Client: The target is an HTH tetR-type domain-containing protein from Pseudomonadota, possibly just one domain of it: MARYSPDHKEKTRNAIIEASAARMRVGGLDAVGVAGIMAECGLTHGGFYAHFASREALLVAAIERLFDKAIDGIARSQEKYGETALSRYVDFYLSPRHRDDLAIGCPIPVLAADISRAGGEVKLAFDKGLDRLADQLGQAMPQAASRSAAKKAALALLGEMAGVLGLSRAMGDQKQSAELLSGKRKALAI

The starting binder is an antibody Fv: VH: EVQLQQSGTVLARPGASVKMSCEASGYTFTKYVIHWLKKRPGQGLEWIGTINPSSGYTSYNQRFKGKAKLTAVTSTSTAYMELSSLTNEDSAVYYCTREAPLLTPGRTPDYWGQGTTLTVSS VL: DIQMTQTTSSLSASLGDRVTISCRASQDIYDFLTWYQQKPDGTVKLLIYYADVLASGVPSRFSGSGSGTDYSLTISNLEQEDVANYFCQQTINDLWTFGGGTKLEIK

A model of the two together, with the target as the first chain:
């Protein structure tokens, strides 16, 4: 039997989480099935329980990974573009690319409805992830009186954008969908 | 008031290099990115690249990679562009611009330098 | 690359006139369209962003319109100080591209 290091076990666990996060971003919570994920990673179904106590534990880890990636993206943009990173984030968030390509998108519009029907640790993980994301985005909010006020403003902004993006994805009229995104960008510029 | 003061007209020979400057005043230099643009007669403006003075991050239009090098000196609030291996095609007016501030449309220049004219002739 | 085209390279108009300058994109740019004024001395000012939002300090006689691939800048009640080159820019992606410009002259 091959000898496994702690680093190998950690790498395998991370691969399972990455595959789950990728599926979750496109198809929500139901896109993450244990058998399918383990097969995608080239692992046996039974090997799953060496890494996770349950499917719920995997969902929690995947949600955390999705928010980690979103936060890292904002942090890197802030390093690259300074204080204009916020306006670039809004332009991307309310863009046809973000509307049409779920694989590159924010987890909030895809997951919010699924999470509202979920409970327990999955809902808690989403709640914590949302708080962390709002805190990171709030660091780019120049007019806030405090860090707490900035985080509240960022959360409100995320809610406004996620709602508009989600609705724009659902609309069958492509011109009306584009007008909704453009109208919201203009409203936020004022 | 926000101002971007660019260095003066440059006359150069083919094959030389030139370094031009863009001195910022009236705002916190390190908080906003600087873009550089090229304008040739009868043609539209071309975007050359971007620099964040705080982090040193640069991004270039593929057509100007190897031609242009962007730097910034925060102590003097000055951005620089060096153009190398000059040819007649580099004869143009070059602008530095500041990207618009927060909650306005990103990637929109809101303040422009007056331009630096470069003439390359043998 | 997204091509931005201003088919009219120059316009001549009288004081008080209403003029319209056109800009066309090679693909839909979803109102990510900006207008600039370049004065004869070379200075450049931002006029309009998001296709129709007036920049701070710009007179209300300037306005923007259009959507999709076709956009316009309108100047009402033309004044002598409006003698300039007007050009558009798309900002939908990081590879900025610009229209060739339309020079406005007063006869």
């Amino acid at each position: 039997m091959a000898r496994y290091s702690p680093d190998h076990k950690e790498k395998t666990r991370n691969a399972i989480i990455e595959a789950s996060a990728a599926r979750m971003r496109v198809g929500g919570l139901d896109a993450v099935g244990v058998a399918g994920i383990m097969a995608e990673c080239g692992l046996t179904h039974g090997g799953f329980y060496a890494h996770f106590a349950s499917r719920e534990a995997l969902l929690v880890a995947a949600i955390e990974r999705l928010f980690d990636k979103a936060i890292d993206g904002i942090a890197r943009s802030q390093e690259k573009y300074g204080e204009t990173a916020l306006s670039r984030y809004v332009d991307f968030y309310l863009s046809p690319r973000h509307r049409d390509d779920l694989a590159i998108g924010c987890p909030i519009p895809v997951l919010a409805a699924d999470i509202s029907r979920a409970g327990g640790e999955v809902k808690l993980a989403f709640d914590k992830g949302l708080d962390r994301l709002a805190d990171q985005l709030g660091q780019a909010m120049p007019q806030a009186a405090s860090r707490s006020a900035a985080k509240k403003a960022a959360l409100a902004l995320l809610g406004e954008m996620a709602g508009v993006l989600g609705l724009s994805r659902a609309m069958g009229d492509q011109k009306q969908s584009a007008e909704l995104l453009s109208g919201k960008r203009k409203a936020l510029a004022i | 008031e926000v101002q971007l003061q660019q260095s003066g007209t440059v006359l150069a020979r083919p094959g030389a290099s030139v370094k031009m400057s863009c001195e910022a005043s009236g705002y916190t230099f390190t908080k906003y990115v600087i873009h550089w643009l090229k304008k040739r007669p009868g043609q539209g403006l071309e975007w050359i690249g971007t620099i964040n003075p705080s982090s040193g991050y640069t991004s270039y239009n593929q057509r100007f990679k190897g031609k242009a090098k962007l730097t910034a000196v925060t102590s003097t609030s000055t951005a620089y562009m060096e153009l190398s291996s000059l040819t007649n095609e580099d004869s143009a007016v070059y602008y530095c611009t500041r990207e618009a501030p927060l909650l306005t449309p990103g990637r929109t220049p809101d303040y422009w330098g007056q331009g630096t004219t470069l003439t390359v002739s043998s | 690359d997204i091509q931005m085209t201003q088919t009219t390279s120059s316009l001549s108009a009288s004081l008080g006139d209403r003029v319209t300058i056109s800009c066309r994109a090679s693909q839909d740019i979803y109102d990510f369209l900006t207008w600039y004024q370049q004065k004869p001395d070379g200075t450049v000012k931002l006029l309009i962003y998001y296709a129709d939002v007036l920049a701070s300090g710009v007179p209300s006689r300037f306005s923007g319109s259009g959507s999709g691939t076709d956009y316009s800048l309108t100047i009402s009640n033309l004044e002598q100080e409006d003698v300039a080159n007007y050009f558009c820019q798309q900002t939908i992606n990081d590879l900025w591209t610009f229209g060739g410009g339309t020079k406005l002259e007063i006869k």

How does it sit?

Consultant: Every structure and outcome here is a model's prediction, untested by experiment. Numbering is sequential along each chain, and binder residues carry VH or VL.

VH covers the target from E79 to D91. VH E99 forms a salt bridge with target R88, while VH L102 and L103 rest against target L86. VL Y30, F32 and Y50 gather around target R185, and VL D31 and D52 pair with target K186.

Client: Is binding lost with VH L102W/VL Y50W?

Consultant: Yes, predicted binding declines. VH L102 normally nestles among target E83, L86 and P142. VL Y50 hydrogen-bonds to target D91 and lies against R185, K186 and A189. Tryptophan is bulkier than either and lacks tyrosine's hydroxyl, which may matter, but the variant has no reliable placement to confirm that. The start remains the running best.

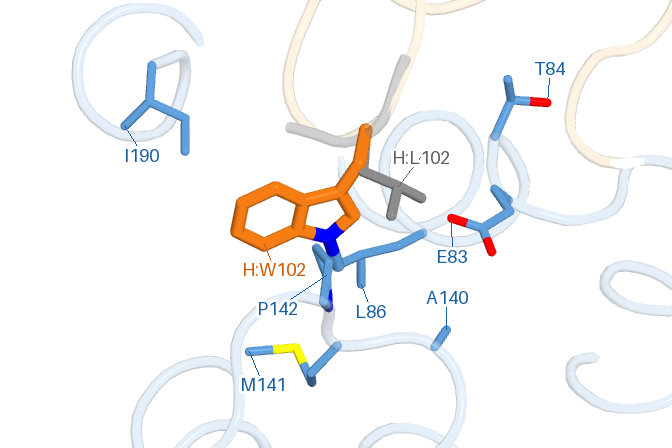
VH L102W near target E83, L86 and P142, with the old side chain gray, the new one orange and target residues blue. Only one of the repeated predictions is pictured each time, with dashes for its possible hydrogen bonds; some don't hold up in repeat predictions, and the text doesn't count them.

Client: True or false: compared with the running best, VH R107Q changes binding very little.

Consultant: False; predicted binding improves. The arginine forms a salt bridge with target D91 but also sits against the positively charged target R88. Glutamine keeps the R88 contact without the charge, so relief of repulsion plausibly outweighs the lost bridge. VH S55 also stops packing against target E79. This mutation is carried forward.

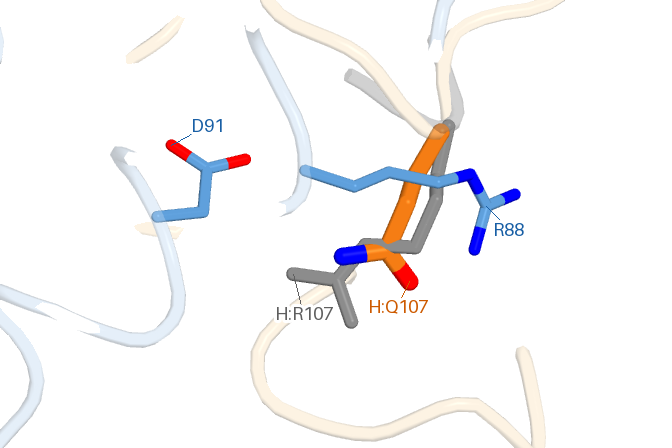
VH R107Q beside target R88 and D91.

Client: What happens to binding when the binder carries VL Y50W/D94W?

Consultant: It probably deteriorates sharply. The mutations remove the tyrosine that hydrogen-bonds to target D91 and an acid that pairs with target R88. Where the tryptophans would settle is uncertain, and neither can be blamed alone.

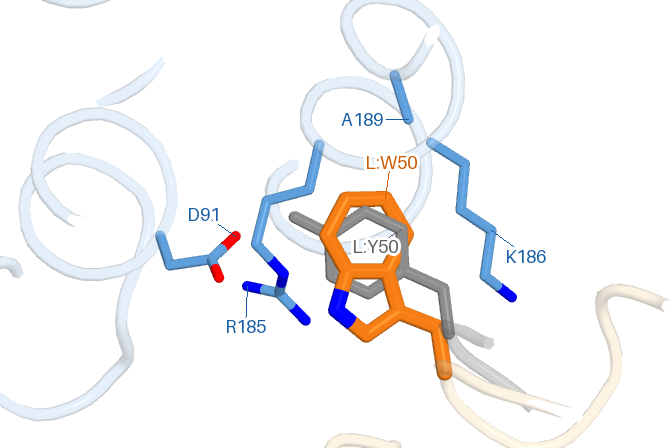
VL Y50W among target D91, R185, K186 and A189.

Client: True or false: relative to the running best, VH E99G/Q107R would favor binding.

Consultant: False; it is predicted to disfavor binding strongly. Glycine cannot replace the hydrogen bond from VH E99 to target T84 or its salt bridge with target R88. Restoring arginine may also bring back the repulsion with R88, though no dependable structure emerges to show it.

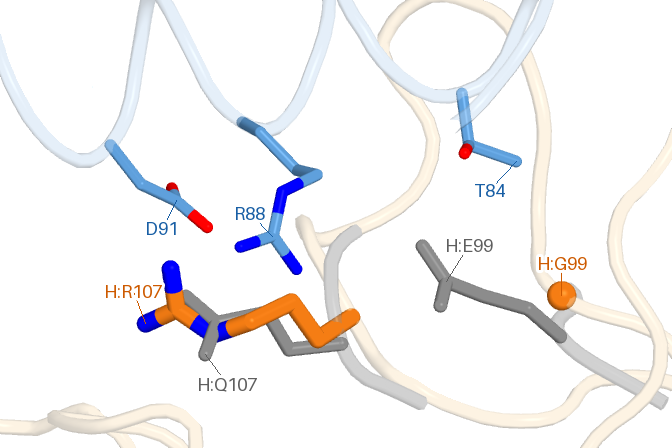
VH E99G/Q107R with target T84, R88 and D91.

Client: Would the binder bind better or worse after VL Y30S?

Consultant: Worse, according to the prediction. The tyrosine lies against target P96 and A178. Serine keeps the P96 contact and the backbone hydrogen bond to target R185 but no longer reaches A178, suggesting that the ring's extra coverage is useful.

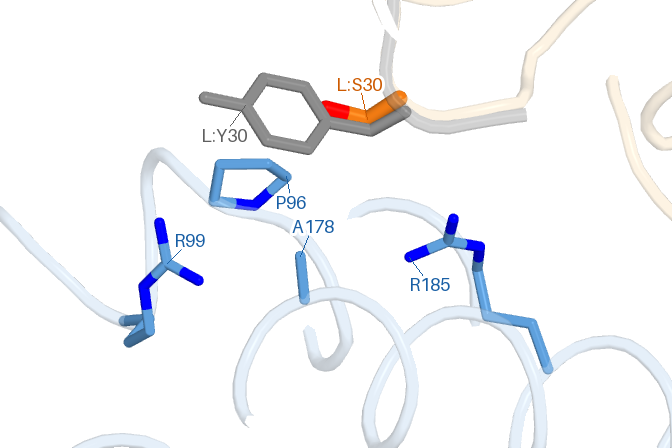
VL Y30S near target P96, A178 and R185.

Client: Estimate whether VH A100M/VL Y30W improves, impairs, or maintains binding.

Consultant: It likely impairs binding, by a wide margin. VH A100 only grazes target T84, and VL Y30 already fits against target P96 and A178. Both replacements are larger, so crowding is possible, but the variant cannot be placed well enough to tell. The running best still carries only VH R107Q.

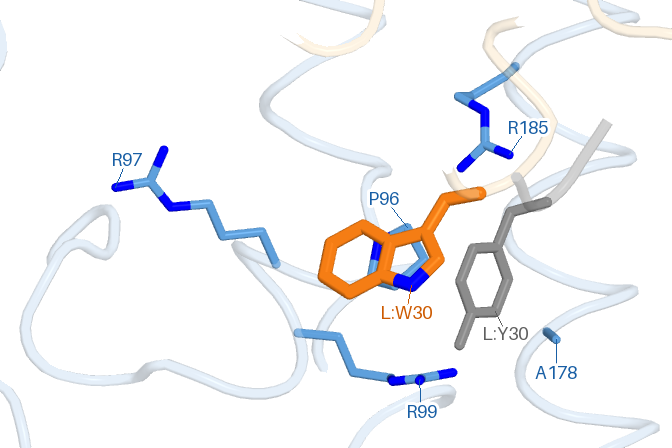
VL Y30W near target P96, R97, A178 and R185.

Client: Is binding lost with VH P109L/VL I92Y?

Consultant: No, the prediction is a gain, and both mutations join the running best. VL I92 hardly reaches target P96, whereas tyrosine packs against it, as aromatic rings often do with proline. VH position 109 makes no lasting target contact before or after, though an indirect contribution remains possible. The salt bridge from VL D94 to target R88 disappears, so it seems dispensable here.

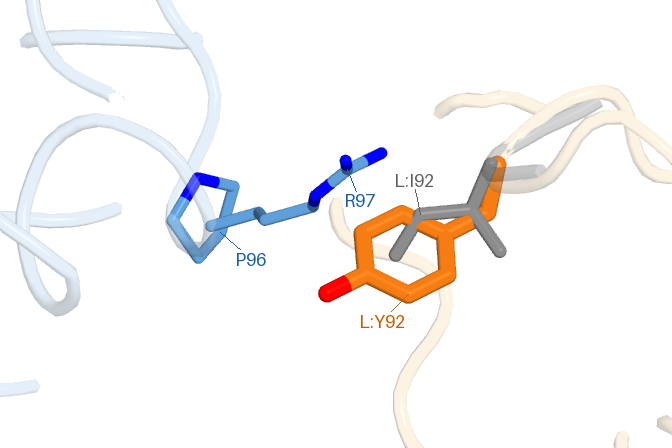
VL I92Y beside target P96 and R97.

Client: True or false: compared with the running best, VH N52D/P101Q changes binding very little.

Consultant: False; modelled binding deteriorates. VH N52 hydrogen-bonds to the backbone of target E79. Aspartate lacks the amide donor and merely skims that stretch. VH Q101 keeps the proline's contact with target E83 and adds T84. The lost hydrogen bond is a plausible cause, but removing proline could also loosen the loop.

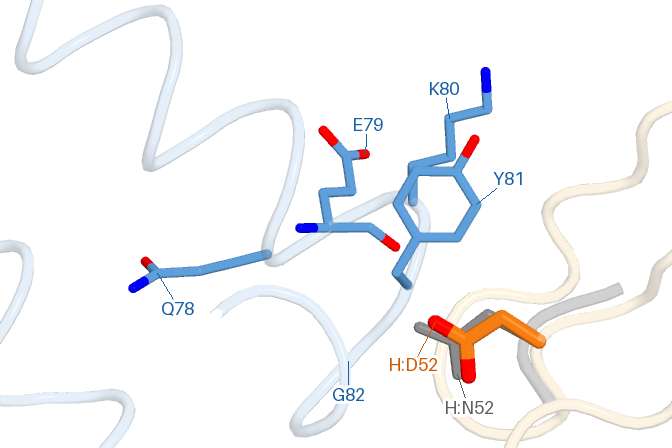
VH N52D along target Q78 through G82.

Client: What happens to binding with VH E99D/G106L?

Consultant: It is expected to deteriorate greatly. Aspartate keeps the hydrogen bond to target T84 but loses the salt bridge with target R88, presumably because it is shorter. VH position 106 trades a faint touch on target D91 for a backbone hydrogen bond to S87. At target E83, VH K31 gains a backbone hydrogen bond while VH P101 loses contact. The missing bridge may be the cost, or the loop may need glycine's flexibility.

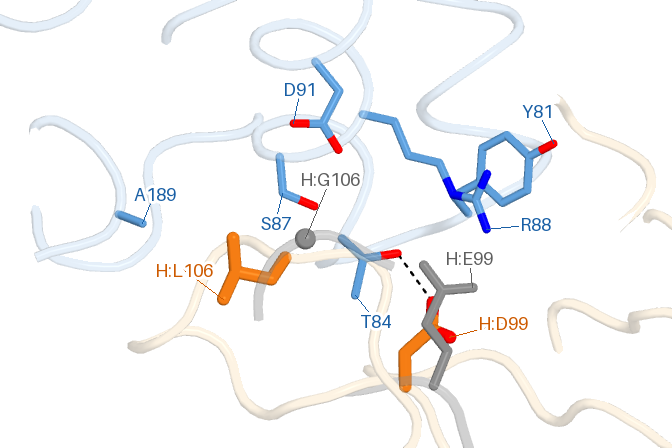
VH E99D/G106L with target T84, S87, R88 and D91.

Client: True or false: relative to the running best, VH V33Y/VL F32N would favor binding.

Consultant: False; predicted binding is much weaker. VH V33 sits against target Y81, and VL F32 against target D91 and R185. Tyrosine might overfill the first site while asparagine underfills the second, but there is no trustworthy pose to check.

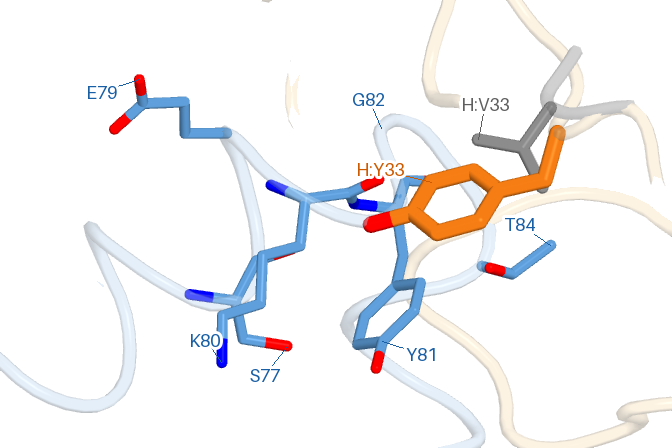
VH V33Y laid onto the earlier design's pose, near target K80, Y81 and T84.

Client: Would the binder bind better or worse after VL Y92R?

Consultant: Far worse, in the model. Tyrosine rests on target P96, while arginine finds no stable partner. This lone mutation supports the idea that the spot suits an aromatic ring better than a flexible, charged side chain.

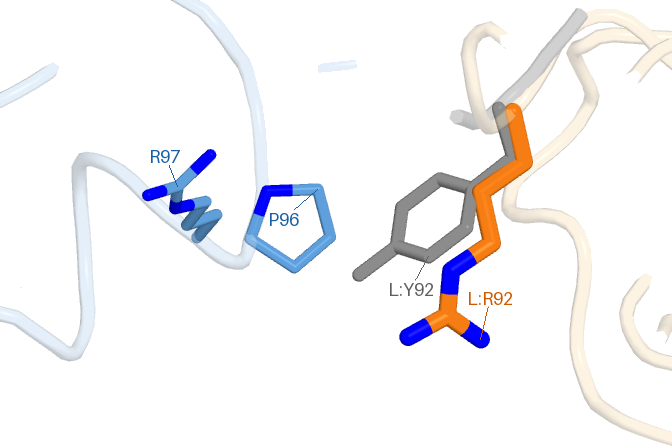
VL Y92R beside target P96 and R97.

Client: Estimate whether VH Y57R/L103F improves, impairs, or maintains binding.

Consultant: It likely maintains binding. VH position 57 exchanges packing against target K80 for contact and a salt bridge with target E79. At VH position 103, phenylalanine touches target L86 just as leucine does. These may be even trades, and neither is kept.

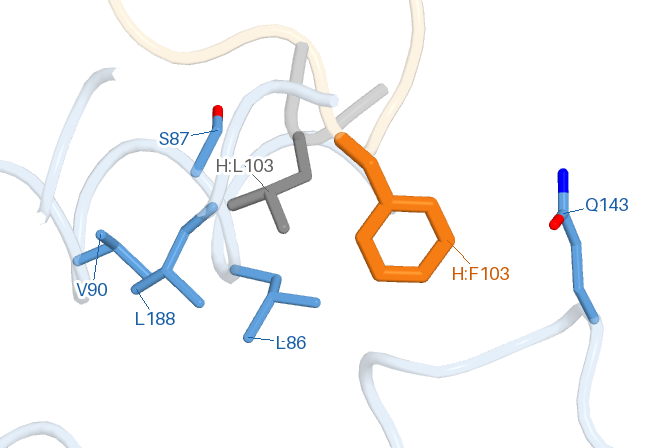
VH L103F near target L86, V90 and Q143.

Client: Is binding lost with VH V33L/L103I?

Consultant: No, it is predicted to be preserved. Leucine keeps valine's contact with target Y81, while isoleucine leaves target L86 and just brushes A189. VH N52 gains a hydrogen bond to the backbone of target K80, and VH P101 loses contact with target E83. These conservative swaps seem tolerated, but the running best is unchanged.

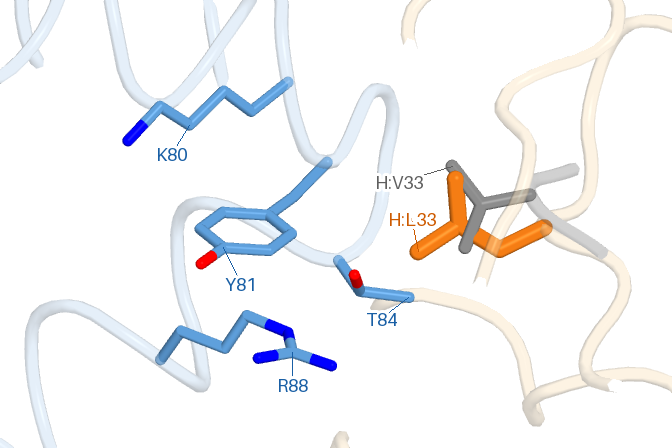
VH V33L near target K80, Y81 and T84.

Client: True or false: compared with the running best, VH T104D/P105F changes binding very little.

Consultant: False; computed binding improves, and both mutations are carried forward. The proline has no steady contact, but phenylalanine settles onto a largely nonpolar patch formed by target L86, S87, V90, L188 and A189. VH position 104 stays marginal, grazing target S87 instead of A189. VH L102 gains packing against target E83 and L86, and VL Y49 against target A189, while VH P101 leaves E83. Covering the patch is the likeliest explanation, although the aspartate's share is not isolated.

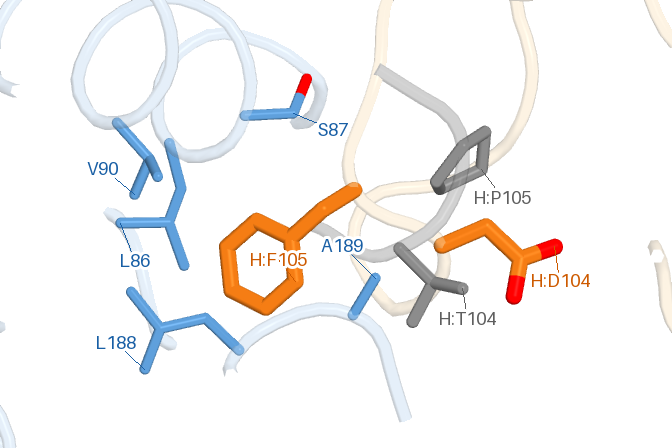
VH T104D/P105F, with the old binder laid onto the new pose, near target L86, S87, V90, L188 and A189.

Client: What happens to binding with VH F105L/VL W96F?

Consultant: It probably falls steeply. Leucine holds none of the phenylalanine's contacts, the binder shifts, and VH L102 comes away from target E83, L86 and P142. VL position 96 only skirts target R88 either way. Leucine may be too small for the patch, though the lost tryptophan could also help support the binder's loops.

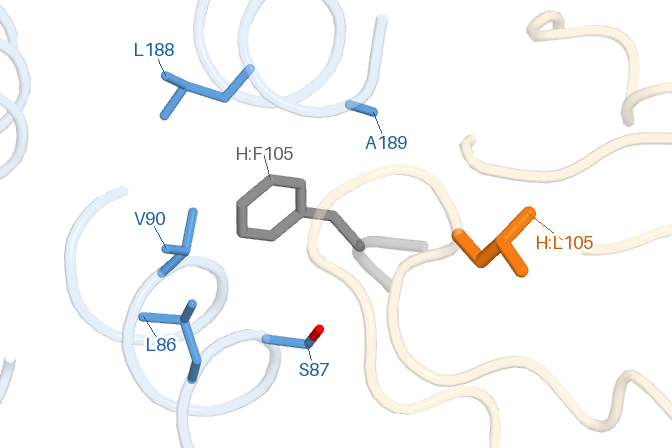
VH F105L near target L86, S87, V90, L188 and A189.

Client: Which design comes out best overall?

Consultant: The one carrying VH T104D/P105F/R107Q/P109L and VL I92Y. It is predicted to bind far better than the start, with a confidently modelled interface. Its sequence is: VH: EVQLQQSGTVLARPGASVKMSCEASGYTFTKYVIHWLKKRPGQGLEWIGTINPSSGYTSYNQRFKGKAKLTAVTSTSTAYMELSSLTNEDSAVYYCTREAPLLDFGQTLDYWGQGTTLTVSS VL: DIQMTQTTSSLSASLGDRVTISCRASQDIYDFLTWYQQKPDGTVKLLIYYADVLASGVPSRFSGSGSGTDYSLTISNLEQEDVANYFCQQTYNDLWTFGGGTKLEIK

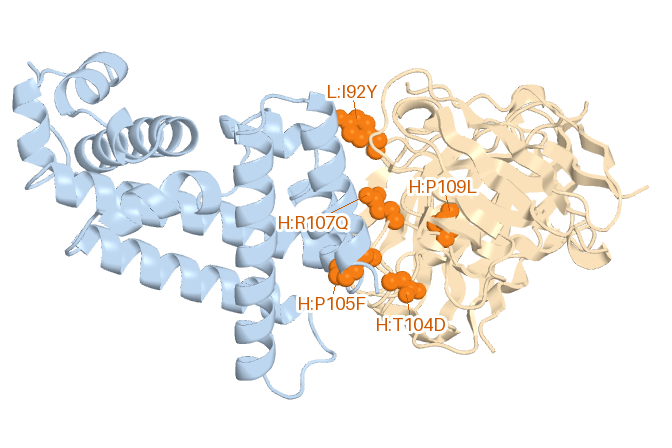
The whole final complex, with the target pale blue, the binder pale orange and side chains that differ from the start as orange spheres.

Client: What does this target want from a binder?

Consultant: The predictions favor aromatic rings at VH 105, on the target patch around L86, V90 and L188, and at VL 92 and VL 30, beside target P96. Near target R88, they favor a full-length glutamate at VH 99 and a neutral glutamine at VH 107, which in the final design hydrogen-bonds to target R88 and D91.

The favored interface also keeps the VH N52 amide on the target backbone, VH L102 against target L86, and VL F32 and Y50 over target D91 and R185. The acidic VL D31 and D52 pair with target K186, though no variant probes them. VH 33, 57 and 103 appear to allow some variation.

The predictions argue against arginine at VH 107 or VL 92 and against trimming VL Y30 to serine. With less certainty, because the mutations come in pairs, they also discourage shortening VH E99 or F105 and putting tryptophan into sites that are already well packed.